Client: The target is a DRBM domain-containing protein from Rhizoctonia solani, possibly just one domain of it. Its sequence is: MPSPYKFVDPRIKPYSAQLQECSERHKFELESKSTTKKENGYDVHEFYFIVNGIAYTQYMAISSTLKEAKNKAAGFIISSGVLEQFTG

My starting nanobody is: QVQLAETGGGLVQPGGARTLSCAASESVFNSYYLGWYRQAPGKPRELVAEIFPGGGTNYGDSLKGRFTISRDNAANTVNLQMNNLAPEDTALYYCNADDMYSGDDNKYWGQGTQVTVSS

A model of the two together, with the target as the first chain:
Amino acid sequence: MPSPYKFVDPRIKPYSAQLQECSERHKFELESKSTTKKENGYDVHEFYFIVNGIAYTQYMAISSTLKEAKNKAAGFIISSGVLEQFTG
Amino acid sequence: QVQLAETGGGLVQPGGARTLSCAASESVFNSYYLGWYRQAPGKPRELVAEIFPGGGTNYGDSLKGRFTISRDNAANTVNLQMNNLAPEDTALYYCNADDMYSGDDNKYWGQGTQVTVSS
């Protein structure tokens, strides 16, 4: 069994990249869902991850760019402890 | 320099299917989010689908059931299979690459390929 993935400061590596690497090490499925809306002429992106078929809508993130929403949602997932059930 | 080459657009009848393809260099293919956006006349560009280097996917609103994104690692292409096409799917479809290891929202775009669904 691989050793648990070690998460690092997001300034070194974005959280969404870390989450992807974690999923590859520990062999869990990582999908996502996003919604883009216009609010007063500005983009609003809503984003959440789907981990092994489980939609984590309680950890949805909202941001003005898709990348920020991805990284924010990944940060919520990482800090929530839900990944412990997949990483051993 | 990121370069993206789209193919596969054209005219299609309602209910029909079409596959779009985007070729990228190996370095882009392995370290970027790759995907498809579309823009219909008078509407903002919107995400259709994207695929991560590890194979994970992200679909835009209401598109997942009819559209499938996939990677062909041997050809360094990202493909969009579009099924049960309807007139509202008429748009210019853009291949997109975004560096997943960068904090910057620095997206690269192909020139686009037109898909037209008409009766």

Where does it sit on the target?

Consultant: Across two helices, a strand and nearby loops. With each chain numbered sequentially, the binder's CDR2 runs along target S32 to S34, while CDR3 meets target A17, Q20, E21 and K67. All structures, gains, losses and neutral effects here are computed estimates, not measurements.

Client: Should I expect T57Q, in the binder's CDR2, to leave binding intact, or change it?

Consultant: Change it, for the worse, by prediction. T57 hydrogen-bonds backbone to backbone with target S32, and the glutamine variant has no reliable placement. Threonine's branched side chain may favor the extended shape this pairing needs.

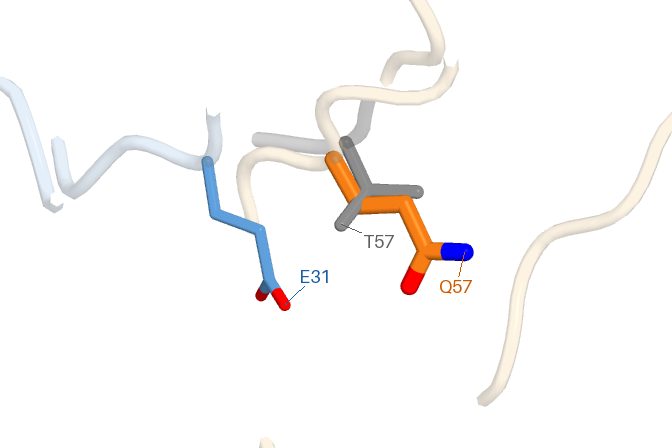
T57Q overlaid on the parent pose near target E31, with the old side chain gray, the new one orange and target residues blue. Each close-up shows one of several predicted models, with close polar atoms joined by dashes; the discussion ignores those that don't recur across predictions.

Client: Is K107G, in CDR3, a gain-of-affinity mutation?

Consultant: No, it reduces predicted affinity. K107 has no consistent target partner, yet the pose becomes uncertain with glycine. Contacts don't explain this; added loop flexibility might.

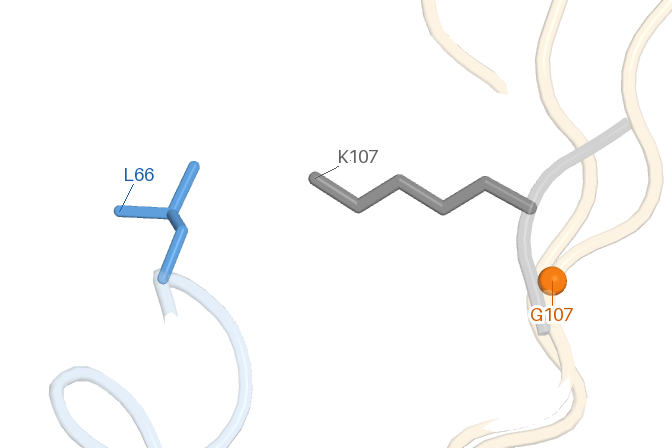
K107G, with target L66.

Client: In what direction, if any, would G103L in CDR3 move binding?

Consultant: Sharply upward, the predictions say. Glycine only grazes target K67, whereas leucine rests against target R11 and P14, probably burying nonpolar surface on that loop. G103L joins the parent sequence, the best design so far.

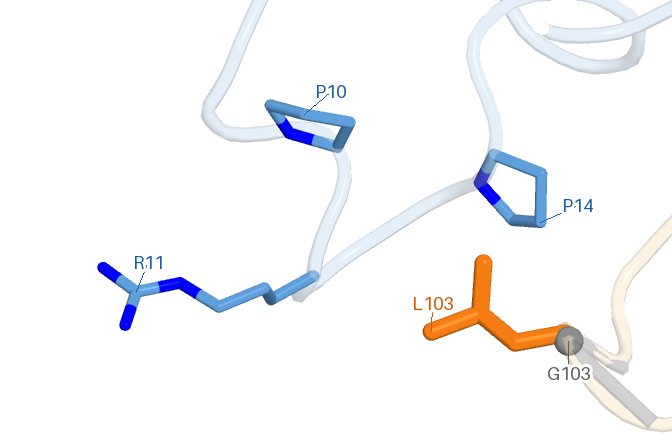
G103L, with target P10, R11 and P14.

Client: P53L/N58F, both in CDR2: keep or toss, binding-wise?

Consultant: Toss; modelled binding worsens greatly, and no dependable pose emerges. In the parent sequence, P53 just brushes target E24, while N58 touches target S32 and hydrogen-bonds with S34. Phenylalanine's side chain cannot supply that bonding, but either mutation could be responsible.

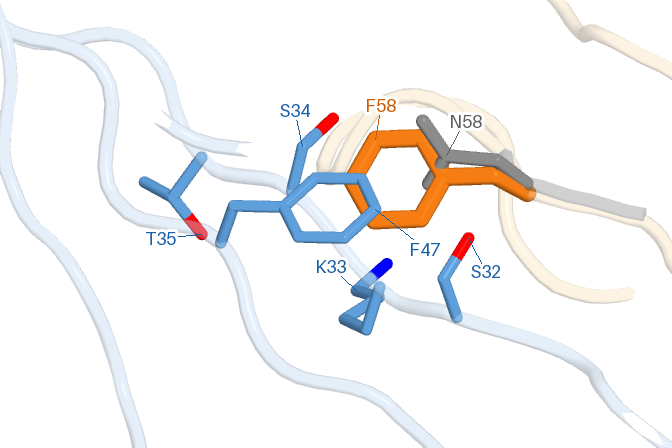
N58F overlaid on the parent pose, with target S32, K33, S34, T35 and F47.

Client: Would D104E, in CDR3, leave binding intact, or change it?

Consultant: Leave it about intact, as computed. Both residues hydrogen-bond to target K67 through their backbone, which may be why a longer acid matters little. The parent sequence stays as it is.

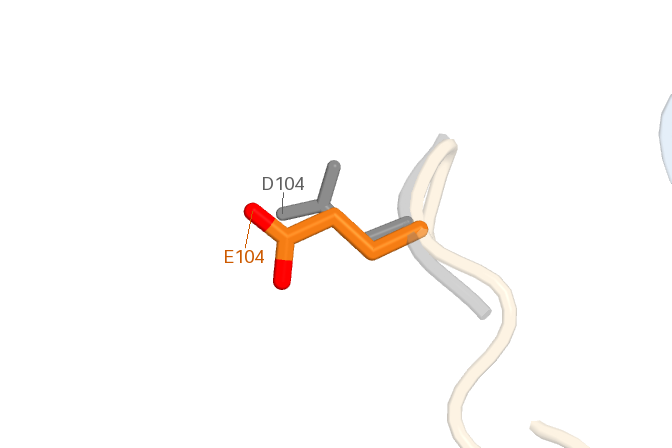
D104E, with no target residue near enough to draw.

Client: Does N58S/L103F, spanning CDR2 and CDR3, gain affinity?

Consultant: No, expected affinity falls. Serine still touches target S32 but loses the hydrogen bonds to S34. Phenylalanine spreads along target P10 to P14, and binder F52 picks up target F49. The extra packing may not repay the lost bonds, though neither mutation is isolated.

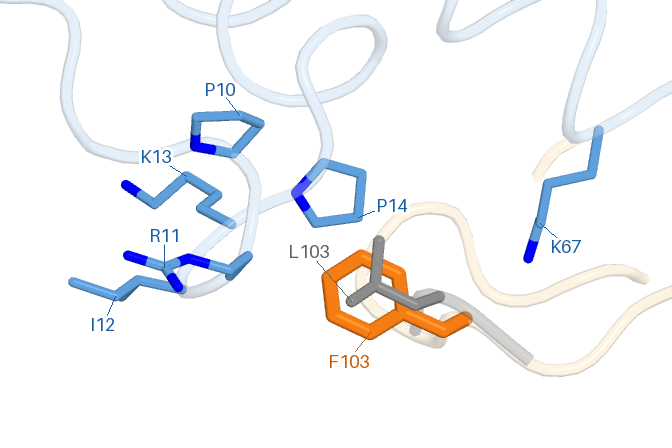
L103F, with target P10 to P14 and K67.

Client: Which way, if any, would S102E in CDR3 move binding?

Consultant: Downward, in the prediction. The backbone hydrogen bond to target K67 persists, and binder F52 gains contact with target F49, so the contacts leave this decline unexplained.

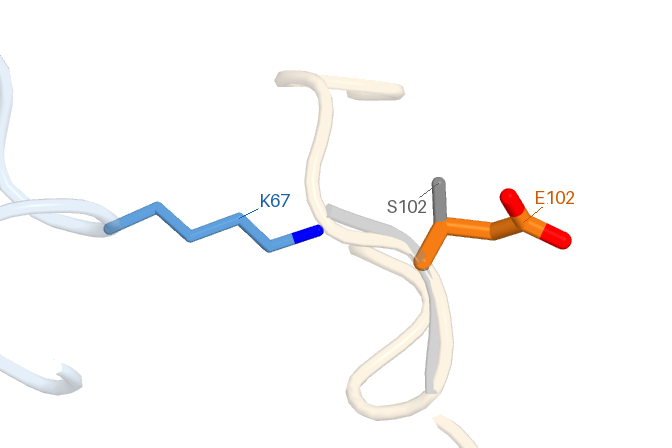
S102E, with target K67.

Client: P53R/D104E: keep or toss?

Consultant: Keep; predicted binding improves greatly. Where proline hardly reaches target E24, arginine forms a salt bridge with it, and neighboring binder F52 settles against target Q20, S32 and F49. E104 retains the backbone bond to target K67. Since D104E alone is neutral, P53R probably drives the gain. Both enter the parent sequence.

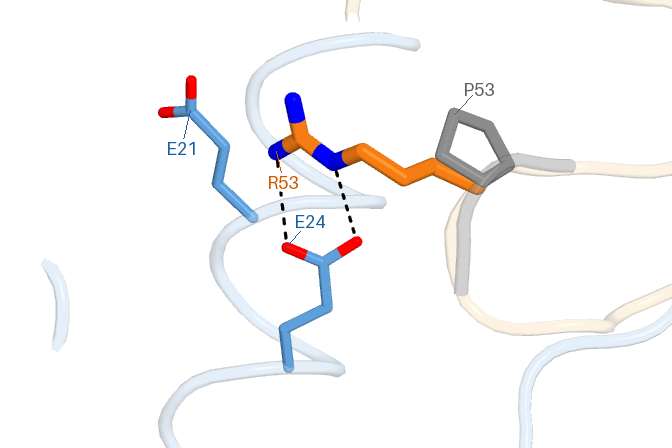
P53R, with target E21 and E24.

Client: Should I expect E50I, in CDR2, to preserve binding or change it?

Consultant: Expect a large change for the worse. E50 forms a salt bridge with target K70, and the isoleucine variant cannot be placed with confidence. A nonpolar side chain presumably leaves that lysine without its countercharge.

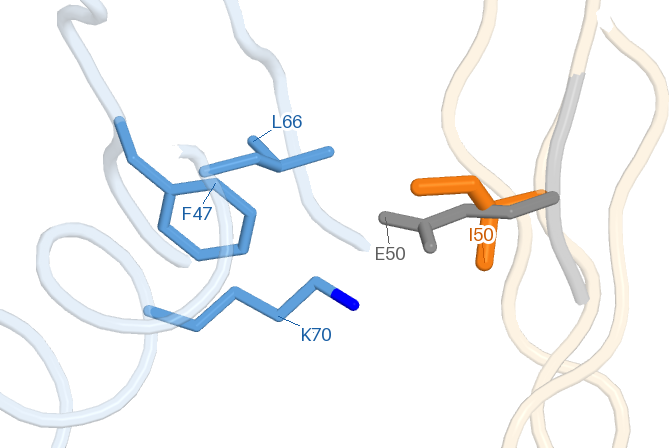
E50I overlaid on the parent pose, with target F47, L66 and K70.

Client: Is R53K a gain-of-affinity mutation?

Consultant: No, computed affinity drops steeply. Lysine keeps the salt bridge and lies against target E24, but binder Y33 loses its packing with target K70, as does binder F52 with target F49. Charge alone seems insufficient; arginine's longer reach and flat tip may position the surrounding interface better.

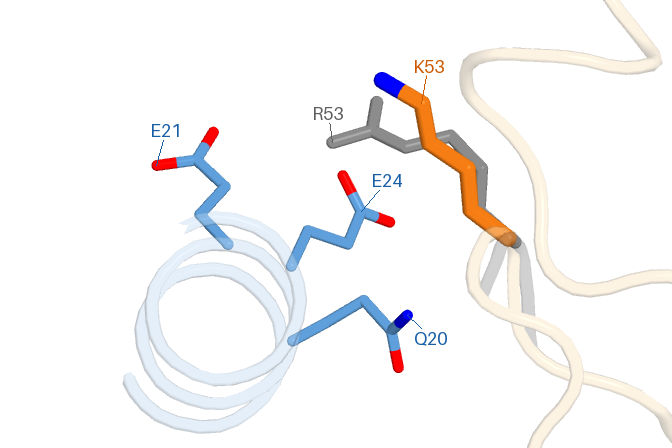
R53K, with target Q20, E21 and E24.

Client: In what direction, if any, would E50D move binding?

Consultant: Far downward, as modelled. Aspartate still pairs with target K70, while binder F52 gains packing with target L30, and binder D98 with target K67. Those contacts don't account for the loss. Perhaps the shorter acid reaches the lysine only with strain.

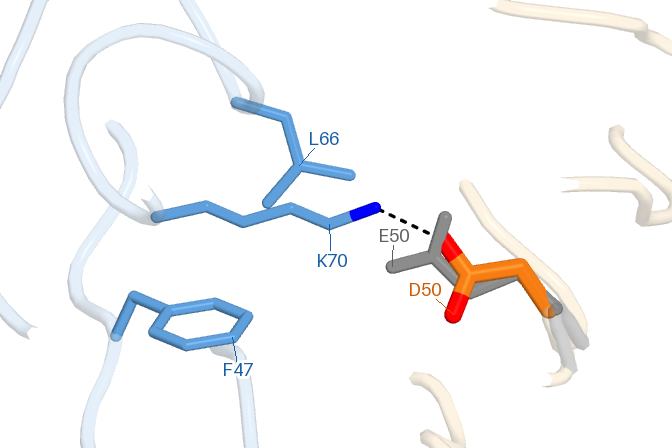
E50D, with target F47, L66 and K70.

Client: S102A: keep or toss, binding-wise?

Consultant: Toss; binding is predicted to worsen. Alanine preserves the backbone bond to target K67, and binder D61 gains a hydrogen bond to target T35. Serine's hydroxyl might help shape the loop, but the contacts show no cause.

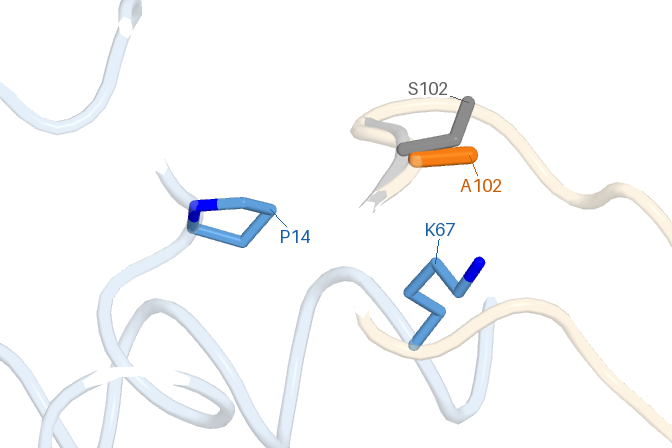
S102A, with target P14 and K67.

Client: Would E50I/D105L leave binding intact, or change it?

Consultant: Change it, much for the worse, by prediction, leaving no trustworthy pose. Isoleucine cannot replace E50's salt bridge to target K70, and in CDR3 the parent's D105 leans on target T65. E50I alone already does comparable harm, so leucine's own effect is unknown.

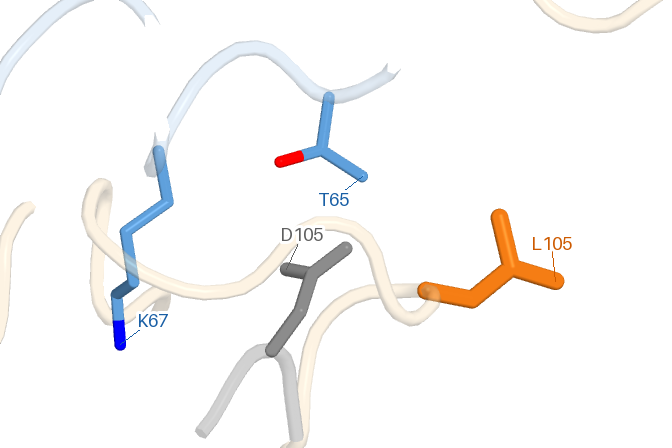
D105L overlaid on the parent pose, with target T65 and K67.

Client: Does S102D raise affinity?

Consultant: No, it greatly lowers modelled affinity. The backbone bond to target K67 survives, but packing is lost between binder Y33 and target K70, and between binder F52 and target S32 and F49. With glutamate and alanine also unfavorable, this position appears to suit a small, neutral, polar side chain.

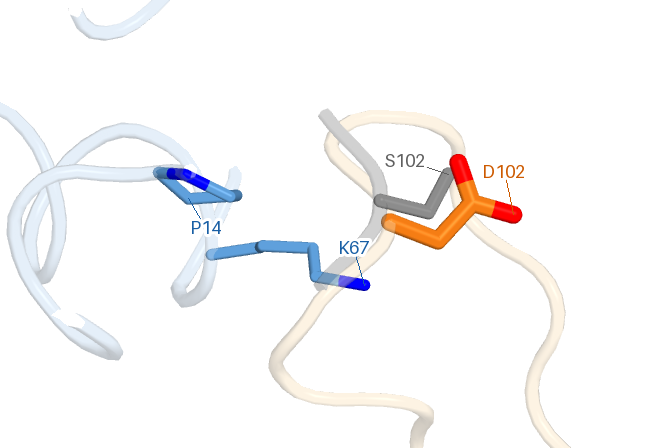
S102D, with target P14 and K67.

Client: Which way, if any, would E50Q/E104T move binding?

Consultant: Steeply downward in the predictions, with the pose unresolved. Glutamine has roughly E50's size but lacks the charge that pairs with target K70. E104 bonds to target K67 through its backbone, which threonine could in principle do too. That points toward E50Q, without isolating it.

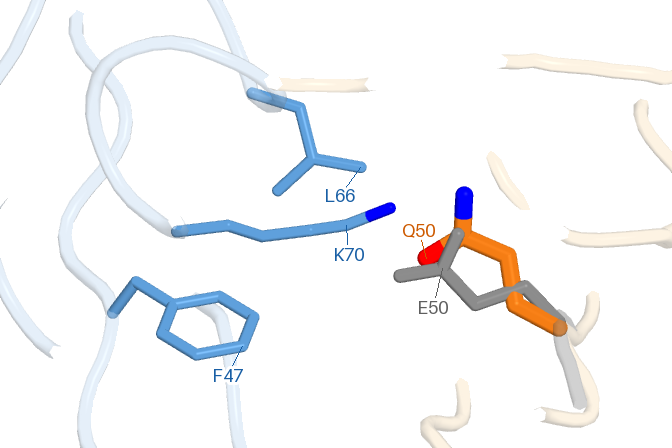
E50Q overlaid on the parent pose, with target F47, L66 and K70.

Client: F52N, in CDR2: keep or toss?

Consultant: Keep; computed binding improves. Phenylalanine lies against target Q20, S32 and F49. Asparagine retains only the Q20 packing, but hydrogen-bonds to Q20 and to the backbone of target L30. Binder R53 also nestles against target Q20 and E24. A compact amide seems to suit these polar groups better than a ring, and F52N joins the parent sequence.

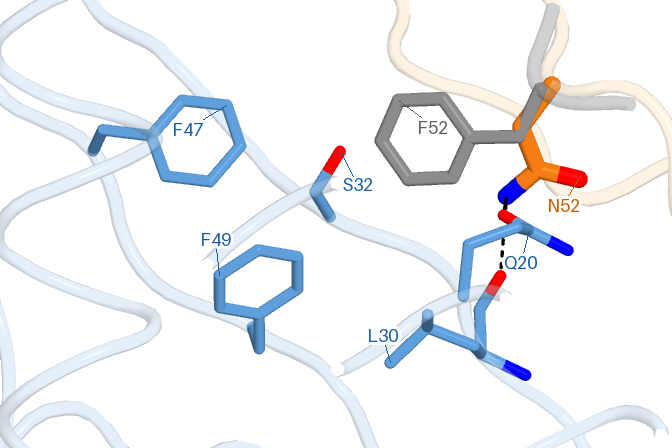
F52N, with target Q20, L30, S32, F47 and F49.

Client: Which design is best overall?

Consultant: F52N/P53R/G103L/D104E, predicted to bind far better than the start, with a confidently modelled interface. Its sequence is: QVQLAETGGGLVQPGGARTLSCAASESVFNSYYLGWYRQAPGKPRELVAEINRGGGTNYGDSLKGRFTISRDNAANTVNLQMNNLAPEDTALYYCNADDMYSLEDNKYWGQGTQVTVSS

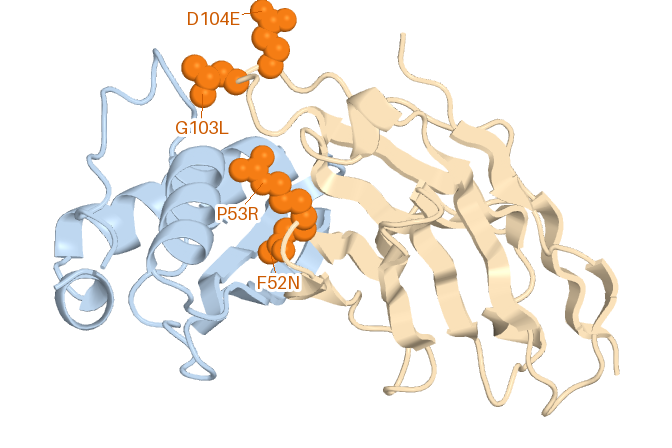
The final complex, with the target pale blue, the binder pale orange and side chains that differ from the start as orange spheres.

Client: So what does this target want from a binder?

Consultant: In CDR2, the predictions favor glutamate at 50 for target K70, arginine at 53 for target E24, and asparagine at 52 for target Q20 and the L30 backbone. They also favor retaining T57, and probably N58, along the target's strand.

In CDR3, they favor leucine at 103 against target P14 and serine at 102, while 104 appears to accept either acid. Binder Y33, D61 and D98 through Y101 also carry the modelled interface, though no round varies them.

Avoid removing the charge at binder position 50 or putting glycine at 107. Nor is matching charge enough: E50D and R53K both keep their salt bridges, yet both sharply weaken predicted binding.